Side-chain recognition between a minibinder and an HD domain-containing protein

The surface covered by the binder was part helix and part loop. Its helices offered small aliphatic side chains, a glycine and a histidine, with charged residues alongside, while an adjoining loop mixed phenylalanines with polar groups. It belonged to an HD domain-containing protein from the Terrabacteria group.

Target sequence: MQSRSDTLTGMSAHETHPPLHLDSFEAPRTPAAVAALSLATQYHSPAILNHVVRSWLWAEAFAVIEGRQDIDHELLYVSAVLHDIGLAPEFDNVFRSYEEAGGHVAVALTRGAGWDERRGTRALEVIVRHNWPSVDPAVDVEGYLLEIATGLDISGARSDALPEPFLREVLEAHPRLDLATEFGSGVVDQAARKPHTAAHRLVEGGVVRKLEQNPLG

Starting minibinder, 88 residues: SEFEKIMEEEKKKVKKYIEKNKDKIEDVSIEEKEDKFSAAIIYKEKAGNMPNVVFIYLDKDTESLNIIVYYGGKLKQKELSKEELKKR

This is the structural model for those sequences.
């Protein structure tokens, strides 16, 4: 039984959130969502696949914790599971930043799944913006959620904001495996070939070191 | 610029292709801006629950054209540089 005297939750009479459990979050089963997961599964190693699934779970958890409403949950899911597809060799671009390349894959997939042009563009925006230094949630709540979720998964940023039992449950279900090596080497390769892109800024900002030092592993 | 000429030629090829293949196409969307062009071509033919799709985009920043094809449950991409486009 969770005590009401618990100093980390229930301190204010005005805010609470449901307890966070892995089974509180259900993946959409729409054609776009199924196709997105299928594509990620086909082209990612298990480590990167687990990373994009965890990023979705972190984003949803942050939405709950922060009391965010009016989230397009299908958009968020599709964007999360595809956000690193541009790191896969099959979708690599010589000139374009990897998140932009991945965003265009999401446009093609979602338009084929029946999304209109504006909603497909939203997926591109969310995916591109996850590599921005910050995203204003008043402008783009799904982009904000994905940005902070991927920040958590890559560097451990904001891990204190989520309950430790929830972090453990998600990591047990979707283990990190070789993520630090696989994501780190992928971003280093992107940065070296495309110094004008976000990958280069991430490497110069210490993303490899942050991956190695991530408390999540 | 040289790439602007290439862009205009590629736009014409895409539009001509769409016209020639109207009987196979379920839906098309085209976005044209001064520095960017994209076209999504959704075919009547399906592979499972999703139609076959061709998505084409090009812009002046990268001076390249990308083609993304969803066919038979698989998605593939090809990137063409300015030099490759000149040879087409």
């Amino acid at each position: 039984m969770q005590s009401r005297s618990d100093t980390l939750t229930g301190m204010s009479a005005h805010e609470t959130h449901p307890p966070l459990h892995l089974d509180s979050f259900e993946a959409p089963r729409t054609p776009a969502a199924v196709a997105a997961l299928s594509l990620a599964t086909q082209y990612h190693s298990p480590a990167i696949l687990n990373h994009v699934v965890r990023s979705w779970l972190w984003a949803e958890a942050f939405a709950v914790i922060e009391g965010r409403q009016d989230i397009d949950h299908e958009l968020l899911y599709v964007s999360a599971v595809l956000h690193d597809i541009g790191l896969a060799p099959e979708f690599d671009n010589v000139f374009r930043s990897y998140e932009e390349a991945g965003g265009h894959v999401a446009v093609a997939l979602t338009r084929g799944a029946g999304w209109d042009e504006r909603r497909g563009t939203r997926a591109l925006e969310v995916i591109v913006r996850h590599n921005w230094p910050s995203v204003d949630p008043a402008v783009d709540v799904e982009g904000y959620l994905l940005e902070i979720a991927t920040g958590l998964d890559i560097s451990g940023a904001r891990s204190d904001a989520l309950p430790e039992p929830f972090l453990r449950e998600v990591l047990e279900a979707h283990p990190r495996l070789d993520l630090a090596t696989e994501f780190g080497s992928g971003v280093v390769d992107q940065a070296a070939r495309k110094p004008h892109t976000a990958a280069h800024r991430l490497v110069e900002g210490g993303v490899v070191r942050k991956l190695e030092q991530n408390p999540l592993g | 610029s040289e790439f602007e000429k290439i862009m205009e030629e590629e736009k014409k090829k895409v539009k001509k292709y769409i016209e020639k293949n109207k009987d196979k196409i379920e839906d098309v969307s085209i976005e044209e801006k001064e520095d960017k062009f994209s076209a999504a071509i959704i075919y009547k033919e399906k592979a499972g629950n999703m139609p076959n799709v061709v998505f084409i985009y090009l812009d002046k920043d990268t001076e390249s054209l990308n083609i993304i094809v969803y066919y038979g449950g698989k998605l593939k991409q090809k990137e063409l540089s300015k030099e490759e486009l000149k040879k087409r």

The binder met this surface with its strands and their connecting loops. Its F55 and I68 lay against the target helix bearing H104 and A108, and its M50 and P51 covered target G112. Binder D59, T62, N66, Q77 and E79 engaged the target loop from F91 to R96.

All structures and changes in binding described here were computed, and none was measured experimentally. Each candidate was made from, and compared with, the best design so far, called the reference.

1. The edit T62M replaced a binder loop threonine that rested against target F95 and R96 and hydrogen-bonded to the latter. The predicted loss was large, and the starting design remained the reference. The candidate could not be placed reliably on the target, so its contacts were unknown. A short polar side chain may suit this loop better than a long nonpolar one.

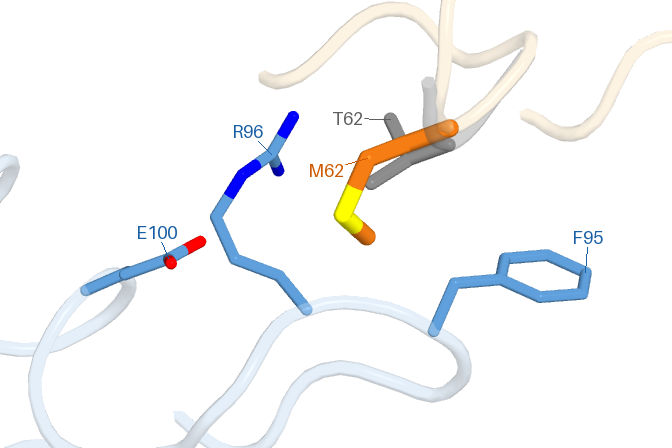
T62M laid onto the earlier design's pose near target F95, R96 and E100, with the old side chain gray, the new one orange and target residues blue. Throughout, dashed lines are the polar contacts of just the one model drawn; the text counts only contacts that most of the models share.

2. F55Y and Y57F moved a hydroxyl between two rings on the binder's third strand. F55 had touched target H104, V107 and A108, and Y57 target R96 and H104. This candidate was predicted to bind more tightly and became the reference. Both rings kept their partners, Y55 added a hydrogen bond to target H104, and binder D27 gained a salt bridge with target R111. The bond to histidine plausibly helped, although the paired edits could not be credited separately.

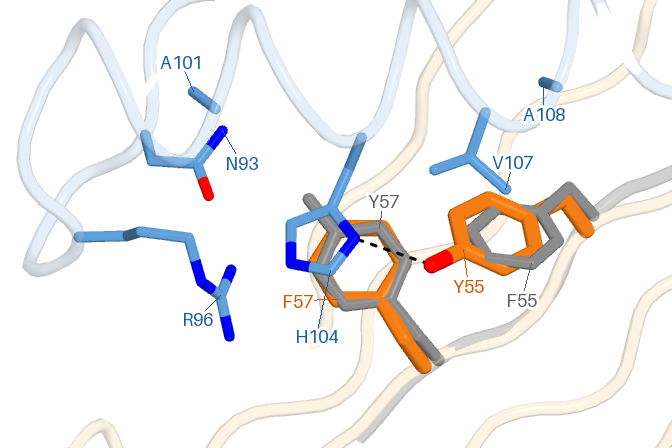
F55Y and Y57F beside target R96, H104, V107 and A108.

3. M50N was combined with Q77Y. Binder M50 had covered target G112 and A113, while Q77, on the fifth strand, touched target F91 and hydrogen-bonded to N93 and the D92 backbone. A predicted loss followed, and neither edit was kept. N50 only grazed target A35, and Y77 lay against target F91 and A101 without the glutamine's bonds. Lost nonpolar cover, lost polar pairing or both could have been responsible.

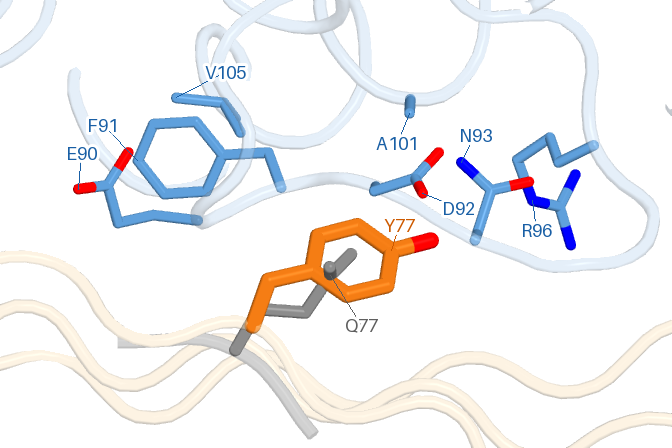
Q77Y among target F91, D92, N93 and A101.

4. E79T shortened a fifth-strand residue that contacted target N93 and V94 and hydrogen-bonded to the V94 backbone. The candidate was predicted to bind more weakly and was set aside. T79 touched only target F95, and binder Q77 lost its bond to target N93. Threonine probably lacked the reach to sustain this polar network.

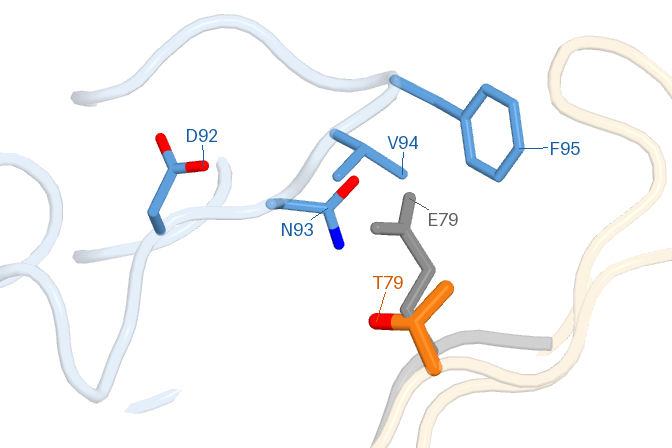
E79T beside target N93, V94 and F95.

5. On the first strand, S29Q lengthened a serine that hydrogen-bonded to target R111 and touched E117. The result was a predicted gain and a new reference. Q29 lay along target R111 and bonded to the backbone of target W115, while binder E31 replaced D27 as the arginine's salt-bridge partner. The longer amide apparently fitted this polar patch more fully.

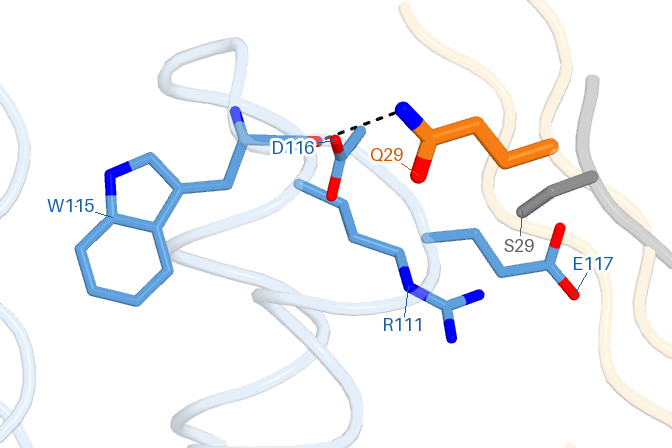
S29Q with target R111, W115 and E117.

6. T62W put an indole in place of the loop threonine that touched target F95 and bonded to R96. Binding was predicted to be weaker, so the reference stood. W62 spread across target F95, R96, S97, E100, H196 and T197, hydrogen-bonding to E100 instead of R96. Binder M50 meanwhile left target G112 and A113, suggesting that the wider contact came at the expense of fit elsewhere.

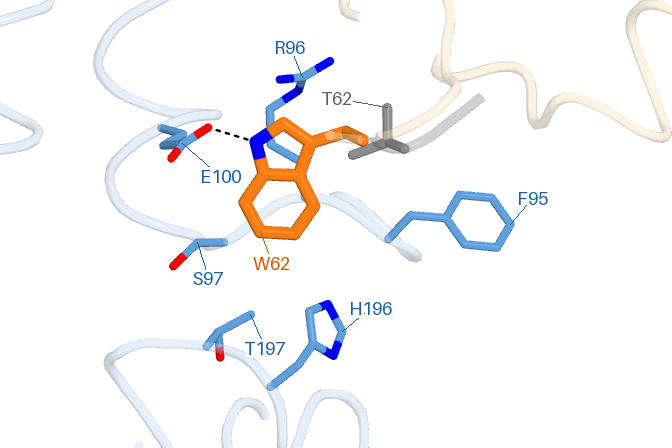
T62W among target F95, R96, E100, H196 and T197.

7. Y55T and F57S substituted small hydroxyl-bearing residues for the rings covering target R96, H104, V107 and A108. The pair brought a large predicted loss and was dropped. No dependable bound arrangement emerged. Such short side chains presumably could not replace the broad aromatic surface, though the share of each edit was unresolved.

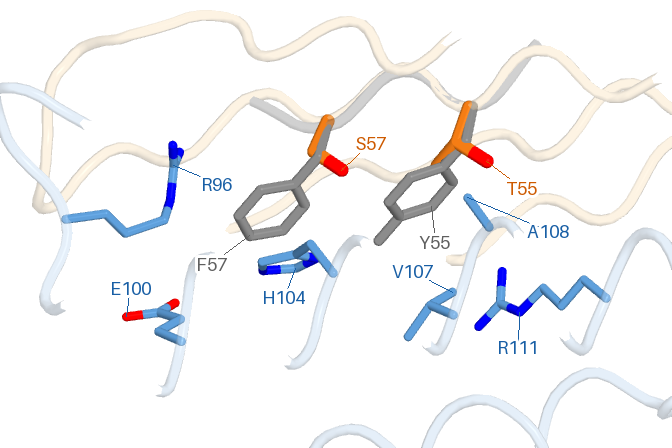
Y55T and F57S laid onto the earlier design's pose near target R96, H104, V107 and A108.

8. K16D, in the binder's first helix, accompanied S81T, on its fifth strand. Neither original residue had a persistent target contact. Predicted binding was essentially unchanged, and the reference was retained. The replacements also lacked lasting contacts, which probably explained the tolerance.

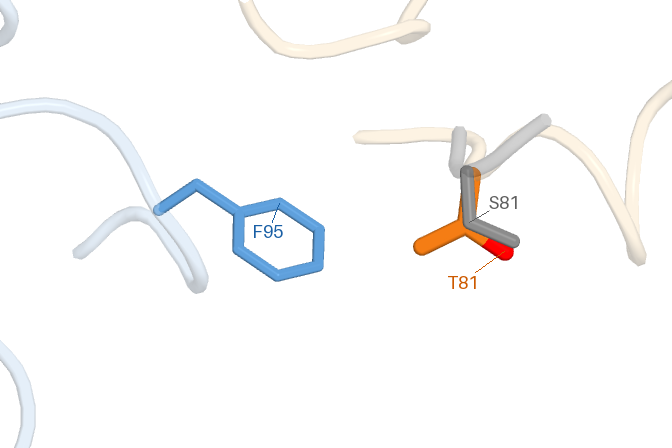
S81T near target F95.

9. I30P altered a first-strand residue that grazed target E117, and N49D a loop residue that grazed target P31. The candidate was predicted to bind about as well as the reference and was not adopted. Binder P30 had no regular partner, D49 settled against target P31, and binder Q29 lost its bond to target W115. Both edited sites seemed peripheral.

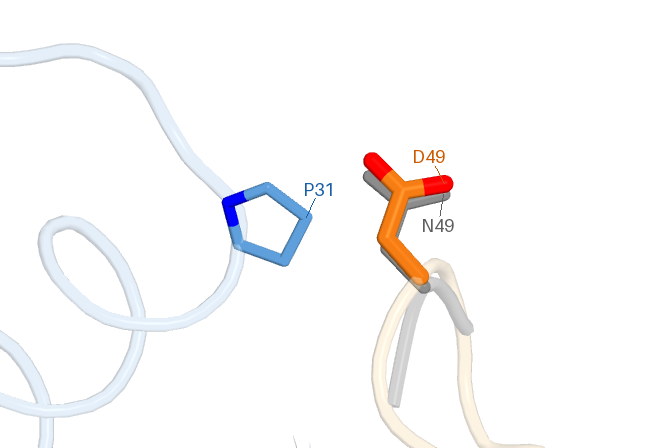
N49D beside target P31.

10. Y70M replaced a fourth-strand ring that leaned on target L109. Neither gain nor loss was predicted, and tyrosine stayed. M70 touched target A108 and L109, and binder I42 and V53 met target G112, but binder M50 lost its hold on target P31, G112 and A113. These changes may have cancelled out.

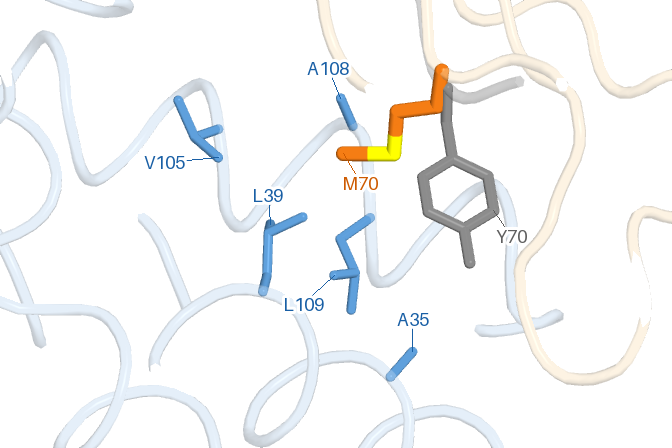
Y70M near target A108 and L109.

11. K74N changed a fifth-strand lysine in glancing contact with target Q42 and Y43. Predicted binding stayed level, leaving the reference in place. N74 hydrogen-bonded to target Q42, but a bond at the rim may do little more than replace one to water.

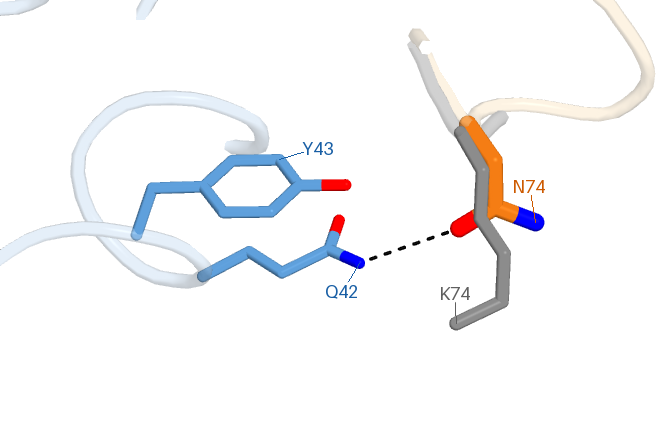
K74N beside target Q42 and Y43.

12. K74S put serine in place of the same lysine, which skimmed target Q42 and Y43. No appreciable change in binding was predicted, and lysine was retained. Serine also bonded to target Q42, supporting the inference that this bond offered little advantage.

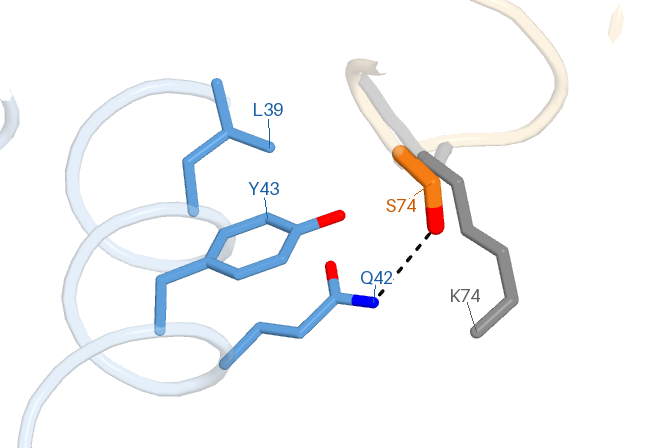
K74S near target L39, Q42 and Y43.

13. E31L came with S64T. First-strand E31 had formed a salt bridge with target R111 while lying near the like-charged E117, and fourth-strand S64 had hydrogen-bonded to target R96. The candidate was predicted to bind far more weakly and was discarded. L31 touched target E117, T64 kept the serine's bond and met target F95, and binder Q29 switched its bond from target W115 to R111. A nonpolar residue among charges, or crowding by the branched threonine, might have been the cause.

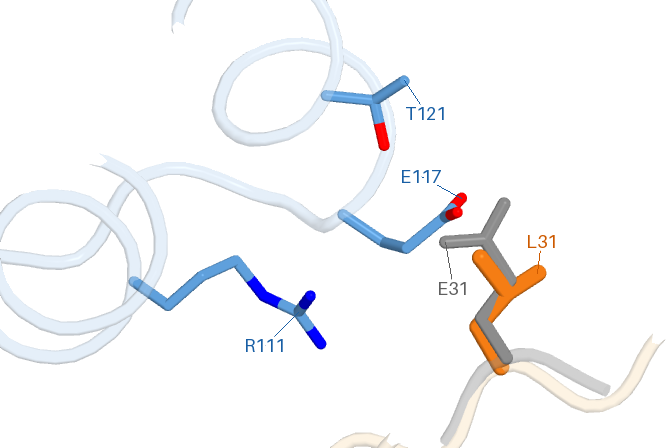
E31L with target R111, E117 and T121.

14. I42L moved the branch point of a second-strand side chain that only brushed target R111 and G112. A large loss was predicted, and isoleucine stayed. The binder shifted on the target, leaving L42 in faint contact with target A192 and breaking the links from binder Q29 and E31 to target W115 and R111. The isoleucine's sparse contacts did not explain so great an effect.

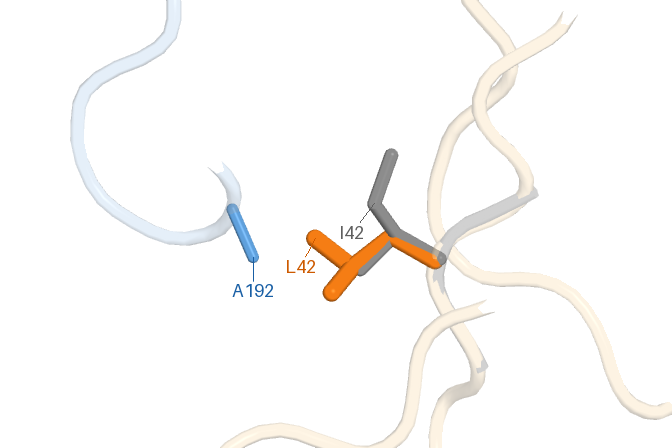
I42L near target A192, with the old binder laid onto the new pose.

15. Y55F removed the hydroxyl from the tyrosine that bonded to target H104 and covered V107 and A108. Much weaker binding was predicted, so Y55 was kept. Phenylalanine preserved the packing without the hydrogen bond, and binder Q29 and E31 lost their respective links to target W115 and R111. This single edit isolated the hydroxyl, which probably helped to align the sheet on the helix.

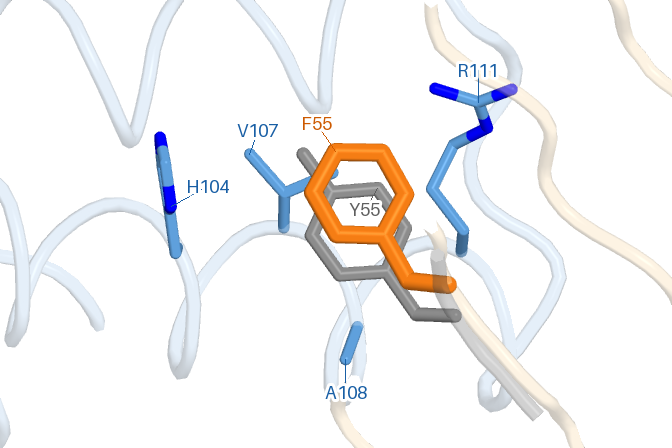
Y55F against target H104, V107 and A108.

16. E31D and K36R each conserved a charge. Binder E31 had paired with target R111, and second-strand K36 with target E100. The candidate roughly matched the reference in predicted binding and was not carried forward. D31 stayed near target E117 without its salt bridge, and R36 found no stable partner. Neither bridge therefore appeared essential.

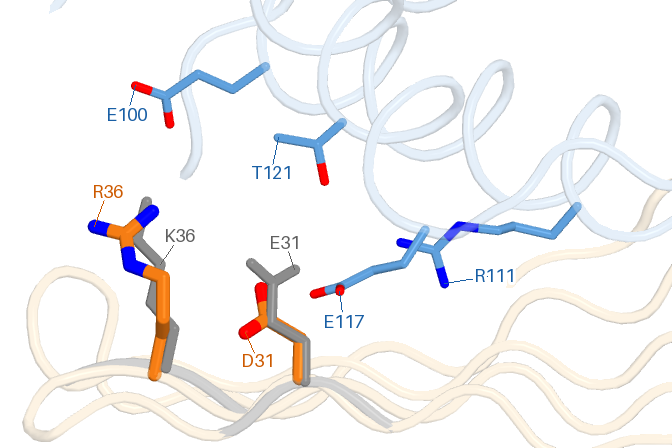
E31D and K36R with target E100, R111 and E117.

17. N49W and N66Y exchanged two asparagines for aromatics. Binder N49 had skimmed target P31, and fourth-strand N66 had hydrogen-bonded to target N93 and R96. Predicted binding hardly moved, and the reference held. W49 covered target T30, P31 and V34, while Y66 lay against target R96, A101 and H104. The added packing may have offset the lost hydrogen bonds.

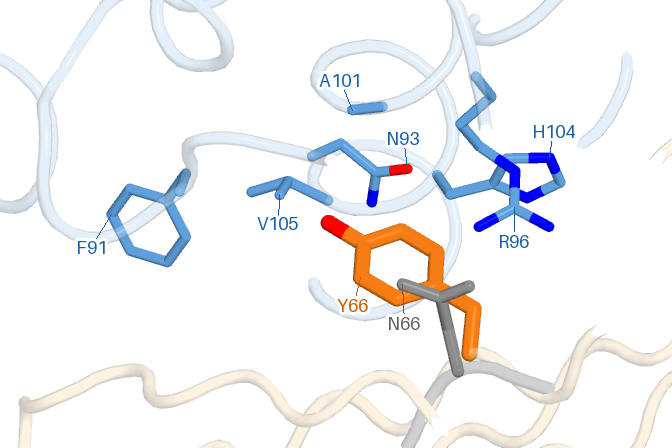
N66Y among target N93, R96, A101 and H104.

18. P51K replaced a loop proline resting on target G112. The candidate was predicted to bind more tightly and became the reference. K51 kept that contact and added a backbone-to-backbone hydrogen bond with the glycine, while target R111 paired again with binder D27 instead of E31. Proline lacks an amide hydrogen and restricts the chain, so the benefit may have come from the freed backbone more than from lysine's charge.

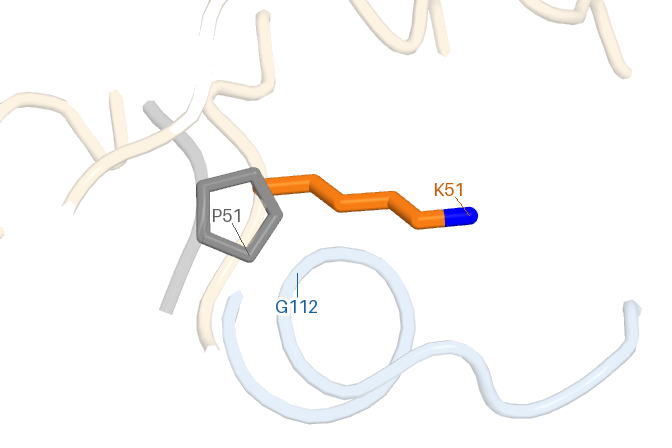
P51K beside target G112.

This last candidate was the best overall. It carried S29Q, P51K, F55Y and Y57F, and was predicted to bind far more tightly than the starting design, with a confidently modelled interface.

Final sequence: SEFEKIMEEEKKKVKKYIEKNKDKIEDVQIEEKEDKFSAAIIYKEKAGNMKNVVYIFLDKDTESLNIIVYYGGKLKQKELSKEELKKR

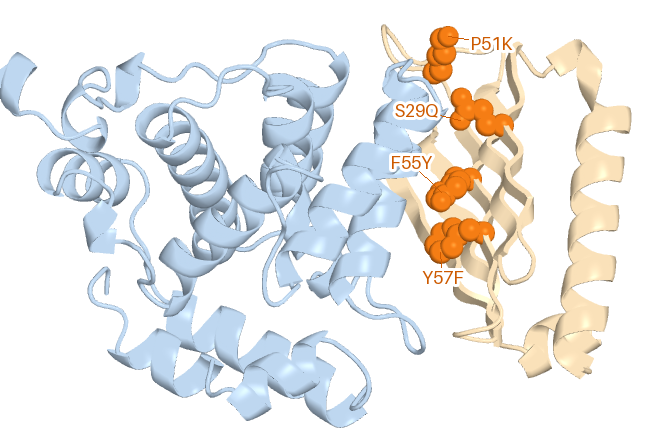
The final complex, with the target pale blue, the binder pale orange and side chains that differ from the start as orange spheres.

Against this target, the predictions favored aromatic rings at binder positions 55 and 57, especially a tyrosine at 55 able to bond to target H104. Binder I68 and L75 supplied neighboring nonpolar packing, although neither was varied. Around target R111 and G112, the preferred binder had glutamine at 29, isoleucine at 42, methionine at 50 and a backbone free to hydrogen-bond at 51. Along the target loop, it had a small polar threonine at 62 and longer polar side chains at 77 and 79. The evidence for positions 50, 57 and 77 came only from paired edits.

The predictions disfavored bulk at binder position 62, leucine at 42, threonine at 79, removal of both central rings, and E31L together with S64T. Extra contacts at binder positions 49, 70 and 74 came with no net predicted gain.